Interviewer: What is the target?

Designer: It is an HTH arsR-type domain-containing protein from Bacillota, possibly just one domain of it. The site combines helices, a short strand and nearby loops, and the binder is a helical minibinder of 63 residues. Every structure and outcome here is computed, and none is measured.

Interviewer: The target sequence is: MKEVHILNSLEEINIVSDPIRLKIIMTLGTSPKNAQDLSDAIGVSRSKIHYHLKILEQNKIIEVVDTELINGITQKYFLPVAKAFIPNSEIFNKNVEEKVFSFKISGKSYKSFEKELNDLIKKYSQNDDTQESFQVQIYKLS

The starting binder is: SEMREALSALRRLAKAMPNPGRRRIVLRLIDEAEKVLDETGDDNNPEFQRYLRAIKARFRFPQ

Modelled complex:
């Protein structure tokens, strides 16, 4: 289970924002559950749970992490692919080019990194009227 | 519009967030973004984009 999954389109956001599907994601959390567990917790028929699990799995929002044979029937256990889902900036601005950098750094080193990044940005952004606009965002995931 | 549909979907997710402080802040930012969009009709408006950036910085479903 990764820390963050980026939702890259309005379609992906709509899949996650469905009233039943968002409850499935919240109910799973970090604890694997099968369709019966989800039906009991959410109060929706097992048939509806299976329908929504199929959609979430096909769109790679959840995944099967374990299986168990119960009374001769294979039970699939699911988790979300990530602890958090964040919308891509492309949804907010279709003309945005995006590069993603992931890193681990100490709080002490980060303060120095942030100052150096700001200085680097100032160095290159001091020129002329042909410039394009760029934005850097840093998320602390933990 | 596609932007309004995105804000509507994000609102549904934000309403379900368990953290009441984050939920309140994100929902308020969505409301303010929609007001600017309604007033200007322009999703490239600088104030609207500022609200979008604030939403994105705080939006972590279901956290």
């Amino acid at each position: 289970m990764k820390e963050v999954h980026i939702l890259n389109s309005l379609e992906e956001i709509n899949i996650v924002s469905d009233p039943i599907r968002l409850k499935i994601i919240m109910t799973l959390g970090t604890s694997p559950k099968n369709a019966q567990d989800l039906s009991d917790a959410i109060g929706v028929s097992r048939s509806k749970i299976h329908y929504h699990l199929k959609i979430l799995e096909q769109n790679k929002i959840i995944e099967v992490v374990d299986t168990e044979l119960i009374n001769g029937i294979t039970q699939k256990y699911f988790l979300p692919v990530a602890k958090a889902f964040i919308p891509n900036s492309e949804i907010f601005n279709k003309n945005v080019e995006e590069k993603v950098f992931s890193f681990k750094i100490s709080g002490k080193s980060y303060k120095s990194f942030e100052k150096e990044l700001n200085d680097l940005i100032k160095k290159y952004s001091q020129n002329d009227d042909t410039q394009e606009s760029f934005q850097v965002q840093i998320y602390k995931l933990s | 519009s596609e932007m309004r549909e995105a804000l509507s979907a994000l609102r549904r997710l934000a309403k379900a967030m368990p953290n009441p402080g984050r939920r309140r802040i994100v929902l308020r930012l969505i409301d303010e973004a929609e007001k600017v969009l309604d007033e200007t009709g322009d999703d490239n408006n600088p104030e609207f984009q500022r609200y979008l950036r604030a939403i994105k910085a705080r939006f972590r479903f279901p956290q």

The first round changes binder Phe59 to Leu and Phe61 to Ile. What happens?

Designer: The pair is predicted to destabilize the complex greatly. In the parent sequence, meaning the best design so far, these loop residues both meet the target. Phe59 rests on target Pro87, while Phe61 contacts target Val16, Leu22, Ile25 and Met26 and makes a backbone-to-backbone hydrogen bond with Phe85. The variant cannot be placed reliably, and neither mutation can be blamed alone.

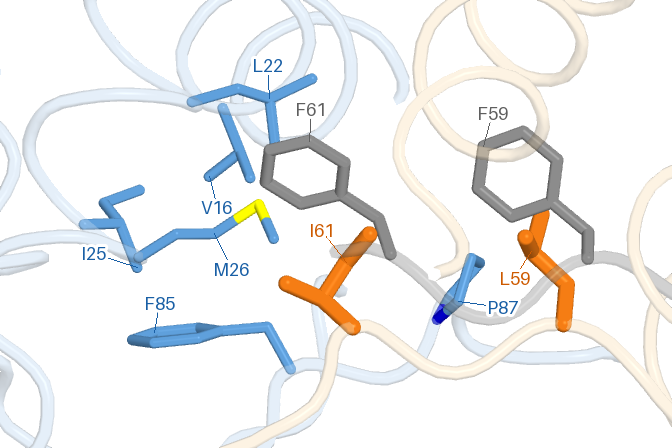
Binder Phe59 to Leu and Phe61 to Ile, old side chains gray and new ones orange, with target residues including Leu22, Phe85 and Pro87 in blue. Throughout, dashed lines are the polar contacts of just the one model drawn; the description keeps to bonds found in a majority of the models.

Interviewer: And binder Phe61 to Met by itself?

Designer: A much weaker binder is expected, with no dependable position on the target. Methionine is hydrophobic too, so the patch around target Leu22 and Met26 probably needs the broad, rigid ring, which may also steady the backbone pairing.

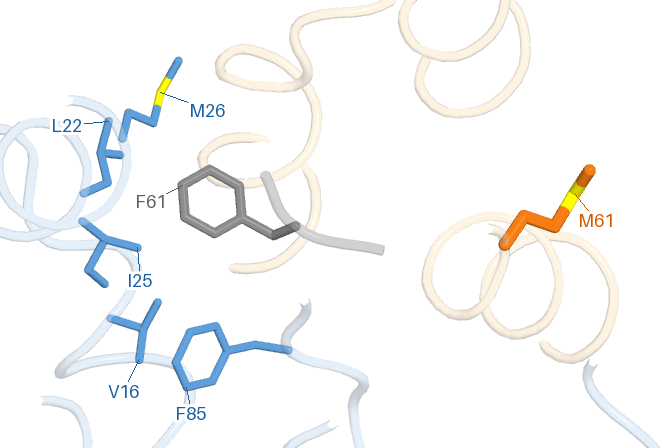
Binder Phe61 to Met, laid onto the parent's pose, near target Val16, Leu22, Ile25, Met26 and Phe85.

Interviewer: What about Glu2 to Trp, in the binder's first helix?

Designer: Predicted binding is about unchanged, so the parent sequence stays. Glutamate touches target Leu10, and tryptophan also reaches Ile91 and Lys94. Extra contact at this end of the helix apparently adds little.

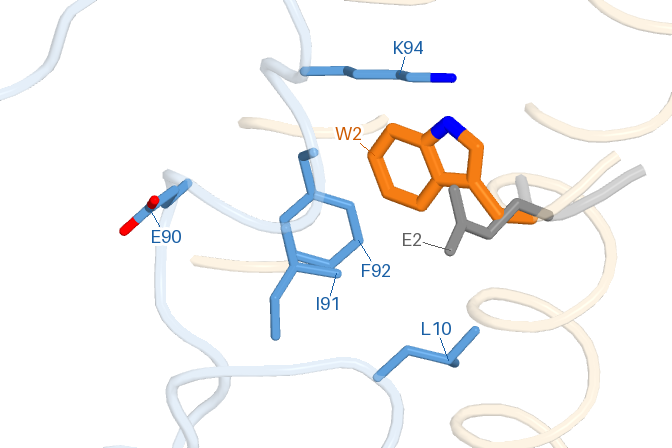
Binder Glu2 to Trp, near target Leu10, Ile91 and Lys94.

Interviewer: How does Pro18 to Met fare, in a binder loop?

Designer: It is expected to bind about as well, and is not kept. Either side chain only grazes target Met26. Binder Ala16 gains a contact with that methionine, without evident benefit.

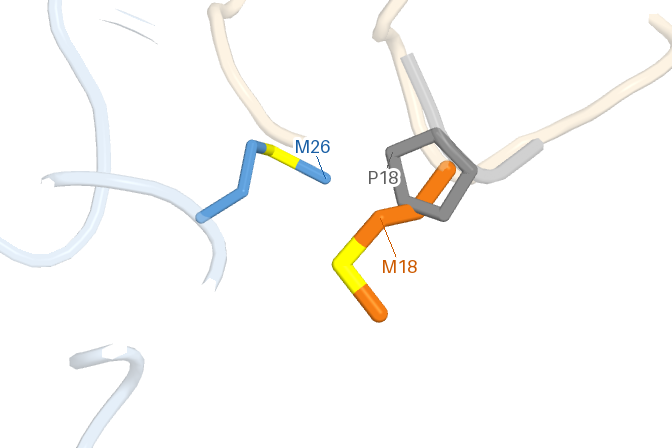
Binder Pro18 to Met beside target Met26, with the old binder laid onto the new pose.

Interviewer: Suppose binder Ala57 goes to Val and Phe61 to Glu?

Designer: That is predicted to destabilize the complex severely. Ala57, in the third helix, only brushes target Tyr139, whereas Phe61 covers a hydrophobic patch. The variant's contacts are too uncertain to read. A charge on that patch is a plausible cause, though the valine's effect is not separated.

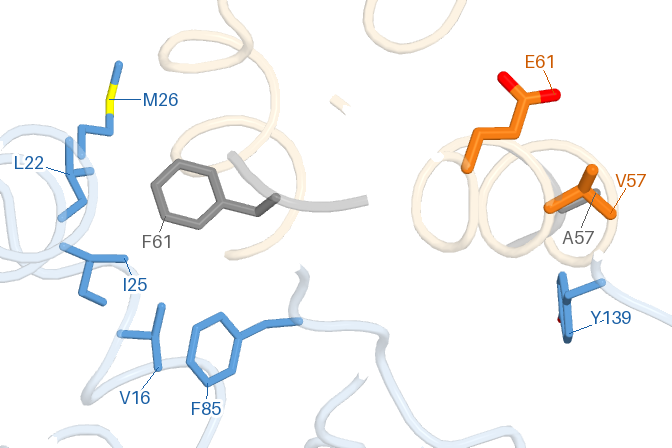
Binder Ala57 to Val and Phe61 to Glu, laid onto the parent's pose, near target Leu22, Met26, Phe85 and Tyr139.

Interviewer: What does binder Arg60 to Lys do?

Designer: It is expected to give a far weaker binder. The arginine, in the loop between the two phenylalanines, lies against Ala84 and Ile86 of the target's strand. With lysine, no trustworthy arrangement emerges. Positive charge alone is apparently not enough, but the contacts do not explain so large a loss.

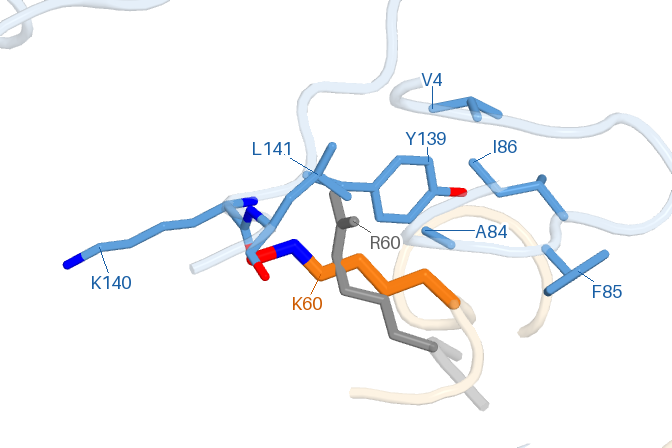
Binder Arg60 to Lys, near target Ala84, Ile86 and Tyr139.

Interviewer: And binder Ala16 to Phe with Arg60 to Ile?

Designer: Together they are predicted to destabilize the complex sharply. Ala16, in the first helix, scarcely reaches target Leu22 and Met26, and Arg60 lies along the strand. The variant has no reliable placement, so I cannot say which mutation is responsible.

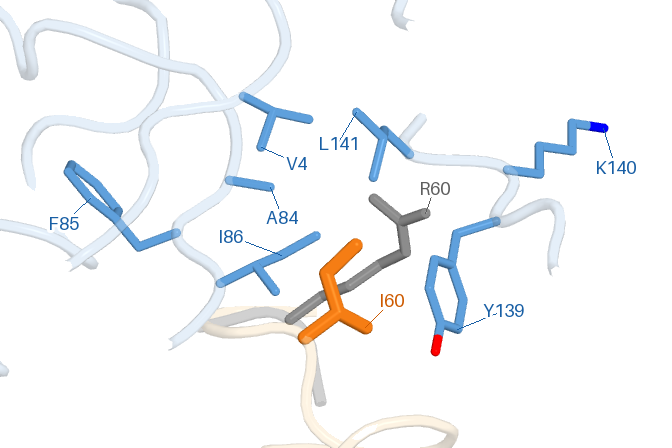
Binder Arg60 to Ile, near target Ala84, Ile86 and Tyr139.

Interviewer: This round takes binder Glu5 to Trp and Leu13 to Trp. What is the result?

Designer: The expected result is a much weaker binder. Both sit in the first helix, Glu5 against target Leu10, and Leu13 against target Val16, Ser17 and Leu22. Where the variant would sit is unclear. Tryptophan may be too bulky at position 13, although either mutation could contribute.

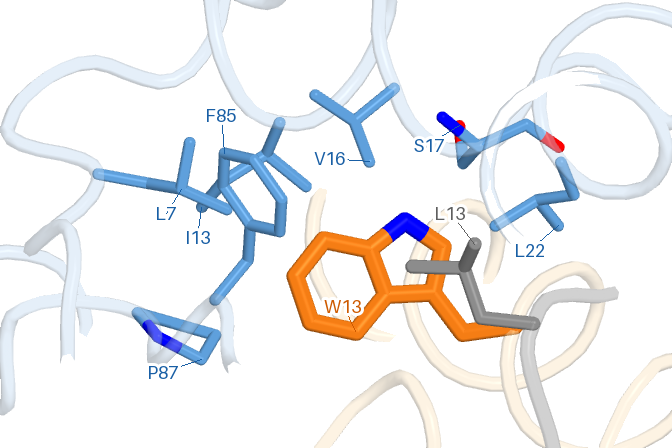
Binder Leu13 to Trp, near target Val16, Ser17 and Leu22.

Interviewer: What about Glu32 to Lys, in the binder's second helix?

Designer: Predicted stability hardly moves, and the parent sequence is still the starting one. Neither residue keeps contact with the target, which probably explains why the charge reversal is tolerated. Elsewhere, binder Ala57 settles against target Tyr139.

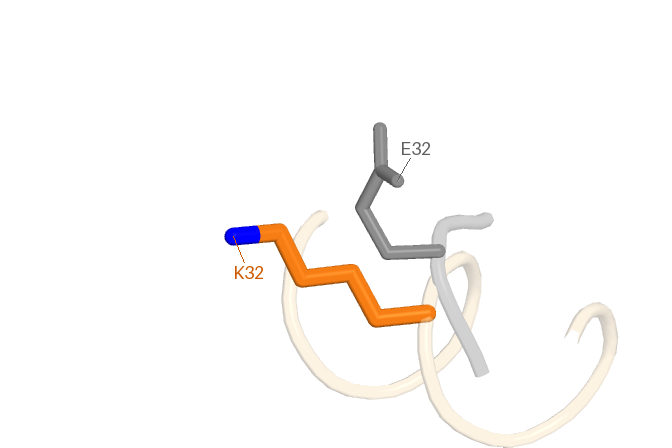
Binder Glu32 to Lys, with no target residue close enough to draw.

Interviewer: And binder Leu13 to Ile?

Designer: This mutation is predicted to stabilize the complex, and it enters the parent sequence. Isoleucine meets the same target residues, Val16, Ser17 and Leu22. Around it, binder Ala16 gains contact with target Leu22, and binder Pro18 and Pro62 with target Met26. Branching nearer the backbone may let the neighboring surfaces fit more closely.

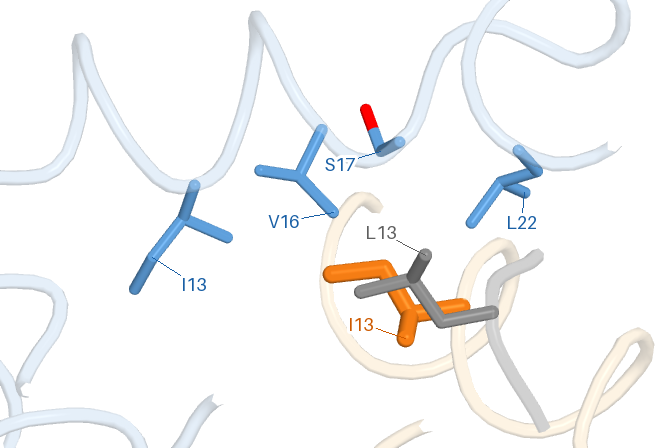
Binder Leu13 to Ile, near target Ile13, Val16, Ser17 and Leu22.

Interviewer: On that parent, what do binder Arg12 to Ser and Ala57 to Trp do?

Designer: They are expected to make a weaker binder, and are dropped. Arg12, in the first helix, lies against target Ser17 and hydrogen bonds to it, while serine only skims target Ser17 and Leu22. Ala57 lightly touches target Gln137 and Tyr139, but tryptophan finds no lasting contact. The lost hydrogen bond may matter, though this round does not isolate it.

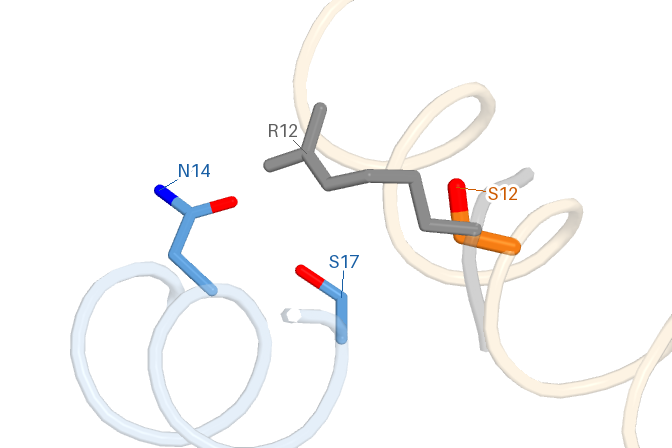
Binder Arg12 to Ser, near target Asn14 and Ser17.

Interviewer: How about Ala6 to Leu, in the binder's first helix?

Designer: A stronger binder is expected, so it is carried forward. Alanine hardly reaches target Leu10 and Ile91, while leucine nestles against both, probably filling hydrophobic space. Binder Ile55 also gains contact with target Phe92. The improvement comes despite binder Glu2, Met3 and Ala9 losing their contacts with target Leu10, Phe92 and Ile13, respectively.

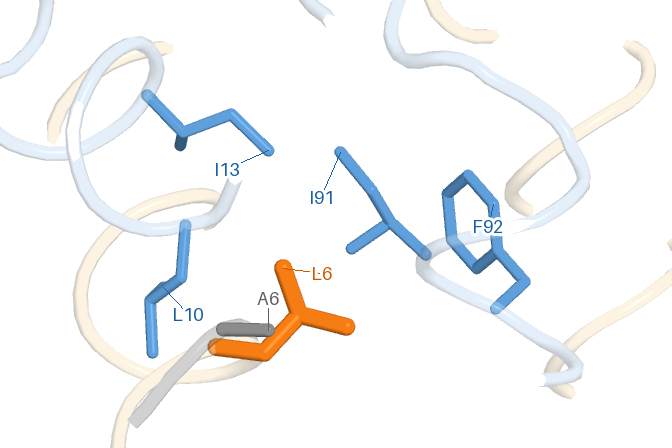
Binder Ala6 to Leu, near target Leu10, Ile13, Ile91 and Phe92.

Interviewer: What follows from binder Phe59 to Met with Phe61 to Glu?

Designer: The combination is predicted to destabilize the complex greatly. It removes the rings lying on target Pro87 and on target Leu22, Ile25 and Met26, and no convincing bound arrangement remains. That fits the other replacements of Phe61, but says little about position 59 alone.

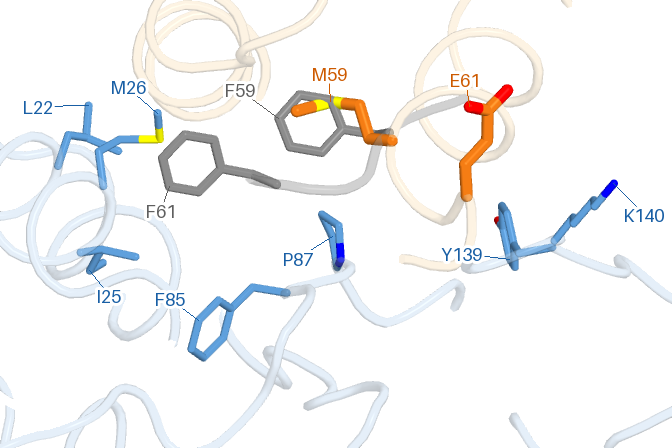
Binder Phe59 to Met and Phe61 to Glu, laid onto the parent's pose, near target Leu22, Met26, Phe85 and Pro87.

Interviewer: And binder Ala16 to Phe with Arg60 to Val?

Designer: This pair is predicted to stabilize the complex, and both join the parent sequence. Where alanine contacts only target Leu22, Phe16 spans target Pro19, Leu22 and Lys23. Val60 keeps target Ile86 and trades Ala84 for Tyr139. Meanwhile, binder Phe61 loses target Ile25, and binder Gln63 no longer leans on target Lys83.

Both new side chains plausibly suit these largely nonpolar surfaces, but neither earns the credit alone. The earlier round with Phe16 has isoleucine at position 60 and a different parent, so the contrast has no single clear cause.

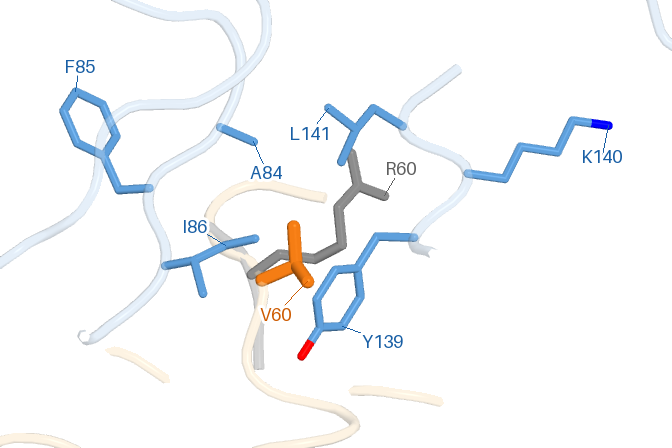
Binder Arg60 to Val, near target Ala84, Ile86 and Tyr139.

Interviewer: What happens with binder Ile13 to Phe?

Designer: It is expected to be a far weaker binder. The ring keeps target Val16, Ser17 and Leu22 and adds the target's own Ile13, while binder Phe61 regains target Ile25. Those contacts do not explain the loss. One possibility, consistent with the tryptophan variant, is that a ring here strains the fit of the helix.

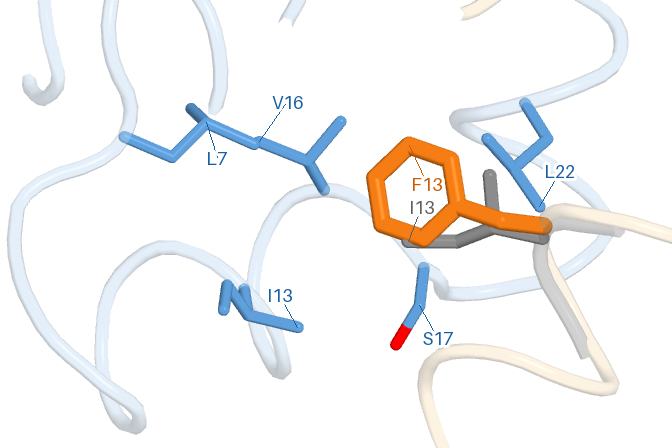
Binder Ile13 to Phe, near target Ile13, Val16, Ser17 and Leu22.

Interviewer: And binder Leu6 to Phe?

Designer: That is predicted to destabilize the complex, so leucine stays. Both residues touch target Leu10 and Phe92, but the ring gives up target Ile91 for Ile13 and Pro87. Binder Phe61 again picks up target Ile25. Since leucine also beats alanine, this spot seems to favor a medium-sized aliphatic side chain.

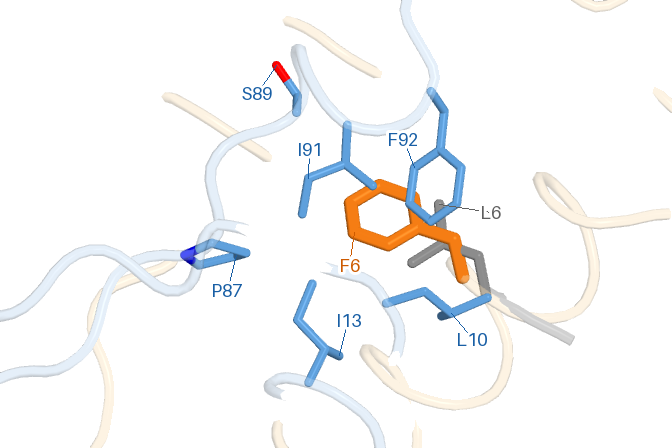
Binder Leu6 to Phe, near target Leu10, Ile13, Pro87, Ile91 and Phe92.

Interviewer: What does binder Ala57 to Leu bring?

Designer: Expected binding is much the same, and the parent sequence keeps alanine. The backbone hydrogen bond to target Tyr139 persists, and leucine adds contact with target Gln137. Binder Lys56 gains a salt bridge with target Glu98, and binder Val60 reaches target Leu141. Why these additions bring no gain is unclear.

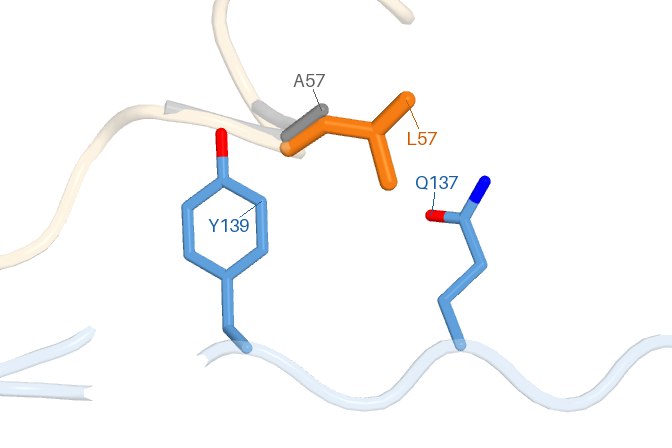
Binder Ala57 to Leu, near target Gln137 and Tyr139.

Interviewer: How do binder Met3 to Ile and Phe59 to Tyr fare?

Designer: A weaker binder is expected, and neither is kept. Met3, in the first helix, brushes target Ile91 and Phe92, whereas isoleucine makes no consistent contact. Tyr59 rests on target Pro87 just as phenylalanine does. Its hydroxyl might be poorly accommodated, but the two effects cannot be separated.

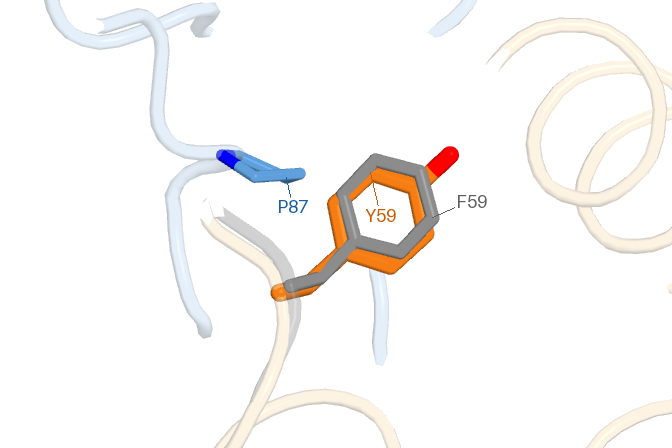
Binder Phe59 to Tyr, beside target Pro87.

Interviewer: Which design comes out best overall?

Designer: The one carrying Ala6 to Leu, Leu13 to Ile, Ala16 to Phe and Arg60 to Val. It is expected to be a much stronger binder than the start, and its interface is predicted with confidence.

Its sequence is: SEMRELLSALRRIAKFMPNPGRRRIVLRLIDEAEKVLDETGDDNNPEFQRYLRAIKARFVFPQ

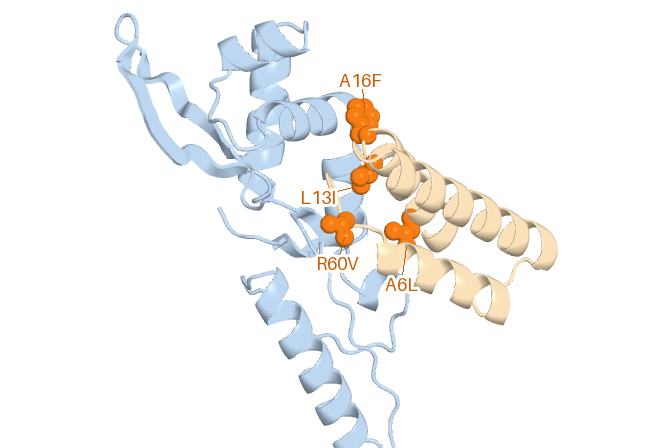
The whole final complex, with the target pale blue, the binder pale orange and the side chains that differ from the start as orange spheres.

Interviewer: So what does this target want from a binder?

Designer: The predictions favor a closely fitted first helix and a terminal loop paired with the target's strand. On the helix, they prefer leucine at position 6 against target Leu10, Ile91 and Phe92, and isoleucine at 13 against target Val16, Ser17 and Leu22. Binder Leu10, Leu52, Ile55 and Lys56 also surround target Phe92, though no round varies them.

In the loop, they strongly favor Phe61, with its ring on target Leu22 and Met26 and its backbone bonded to target Phe85. Support for the other choices comes only from paired mutations: binder Arg12 hydrogen bonding to target Asn14 and Ser17, binder Phe16 over target Pro19, Leu22 and Lys23, binder Phe59 on target Pro87, and binder Val60 against target Ile86 and Tyr139.

They disfavor replacing binder Phe61, putting aromatic rings at 6 or 13, and placing lysine at 60, while the single mutations at 2, 18, 32 and 57 make little difference. In these predictions, side-chain shape at the center of the interface matters more than extra contacts at its edge.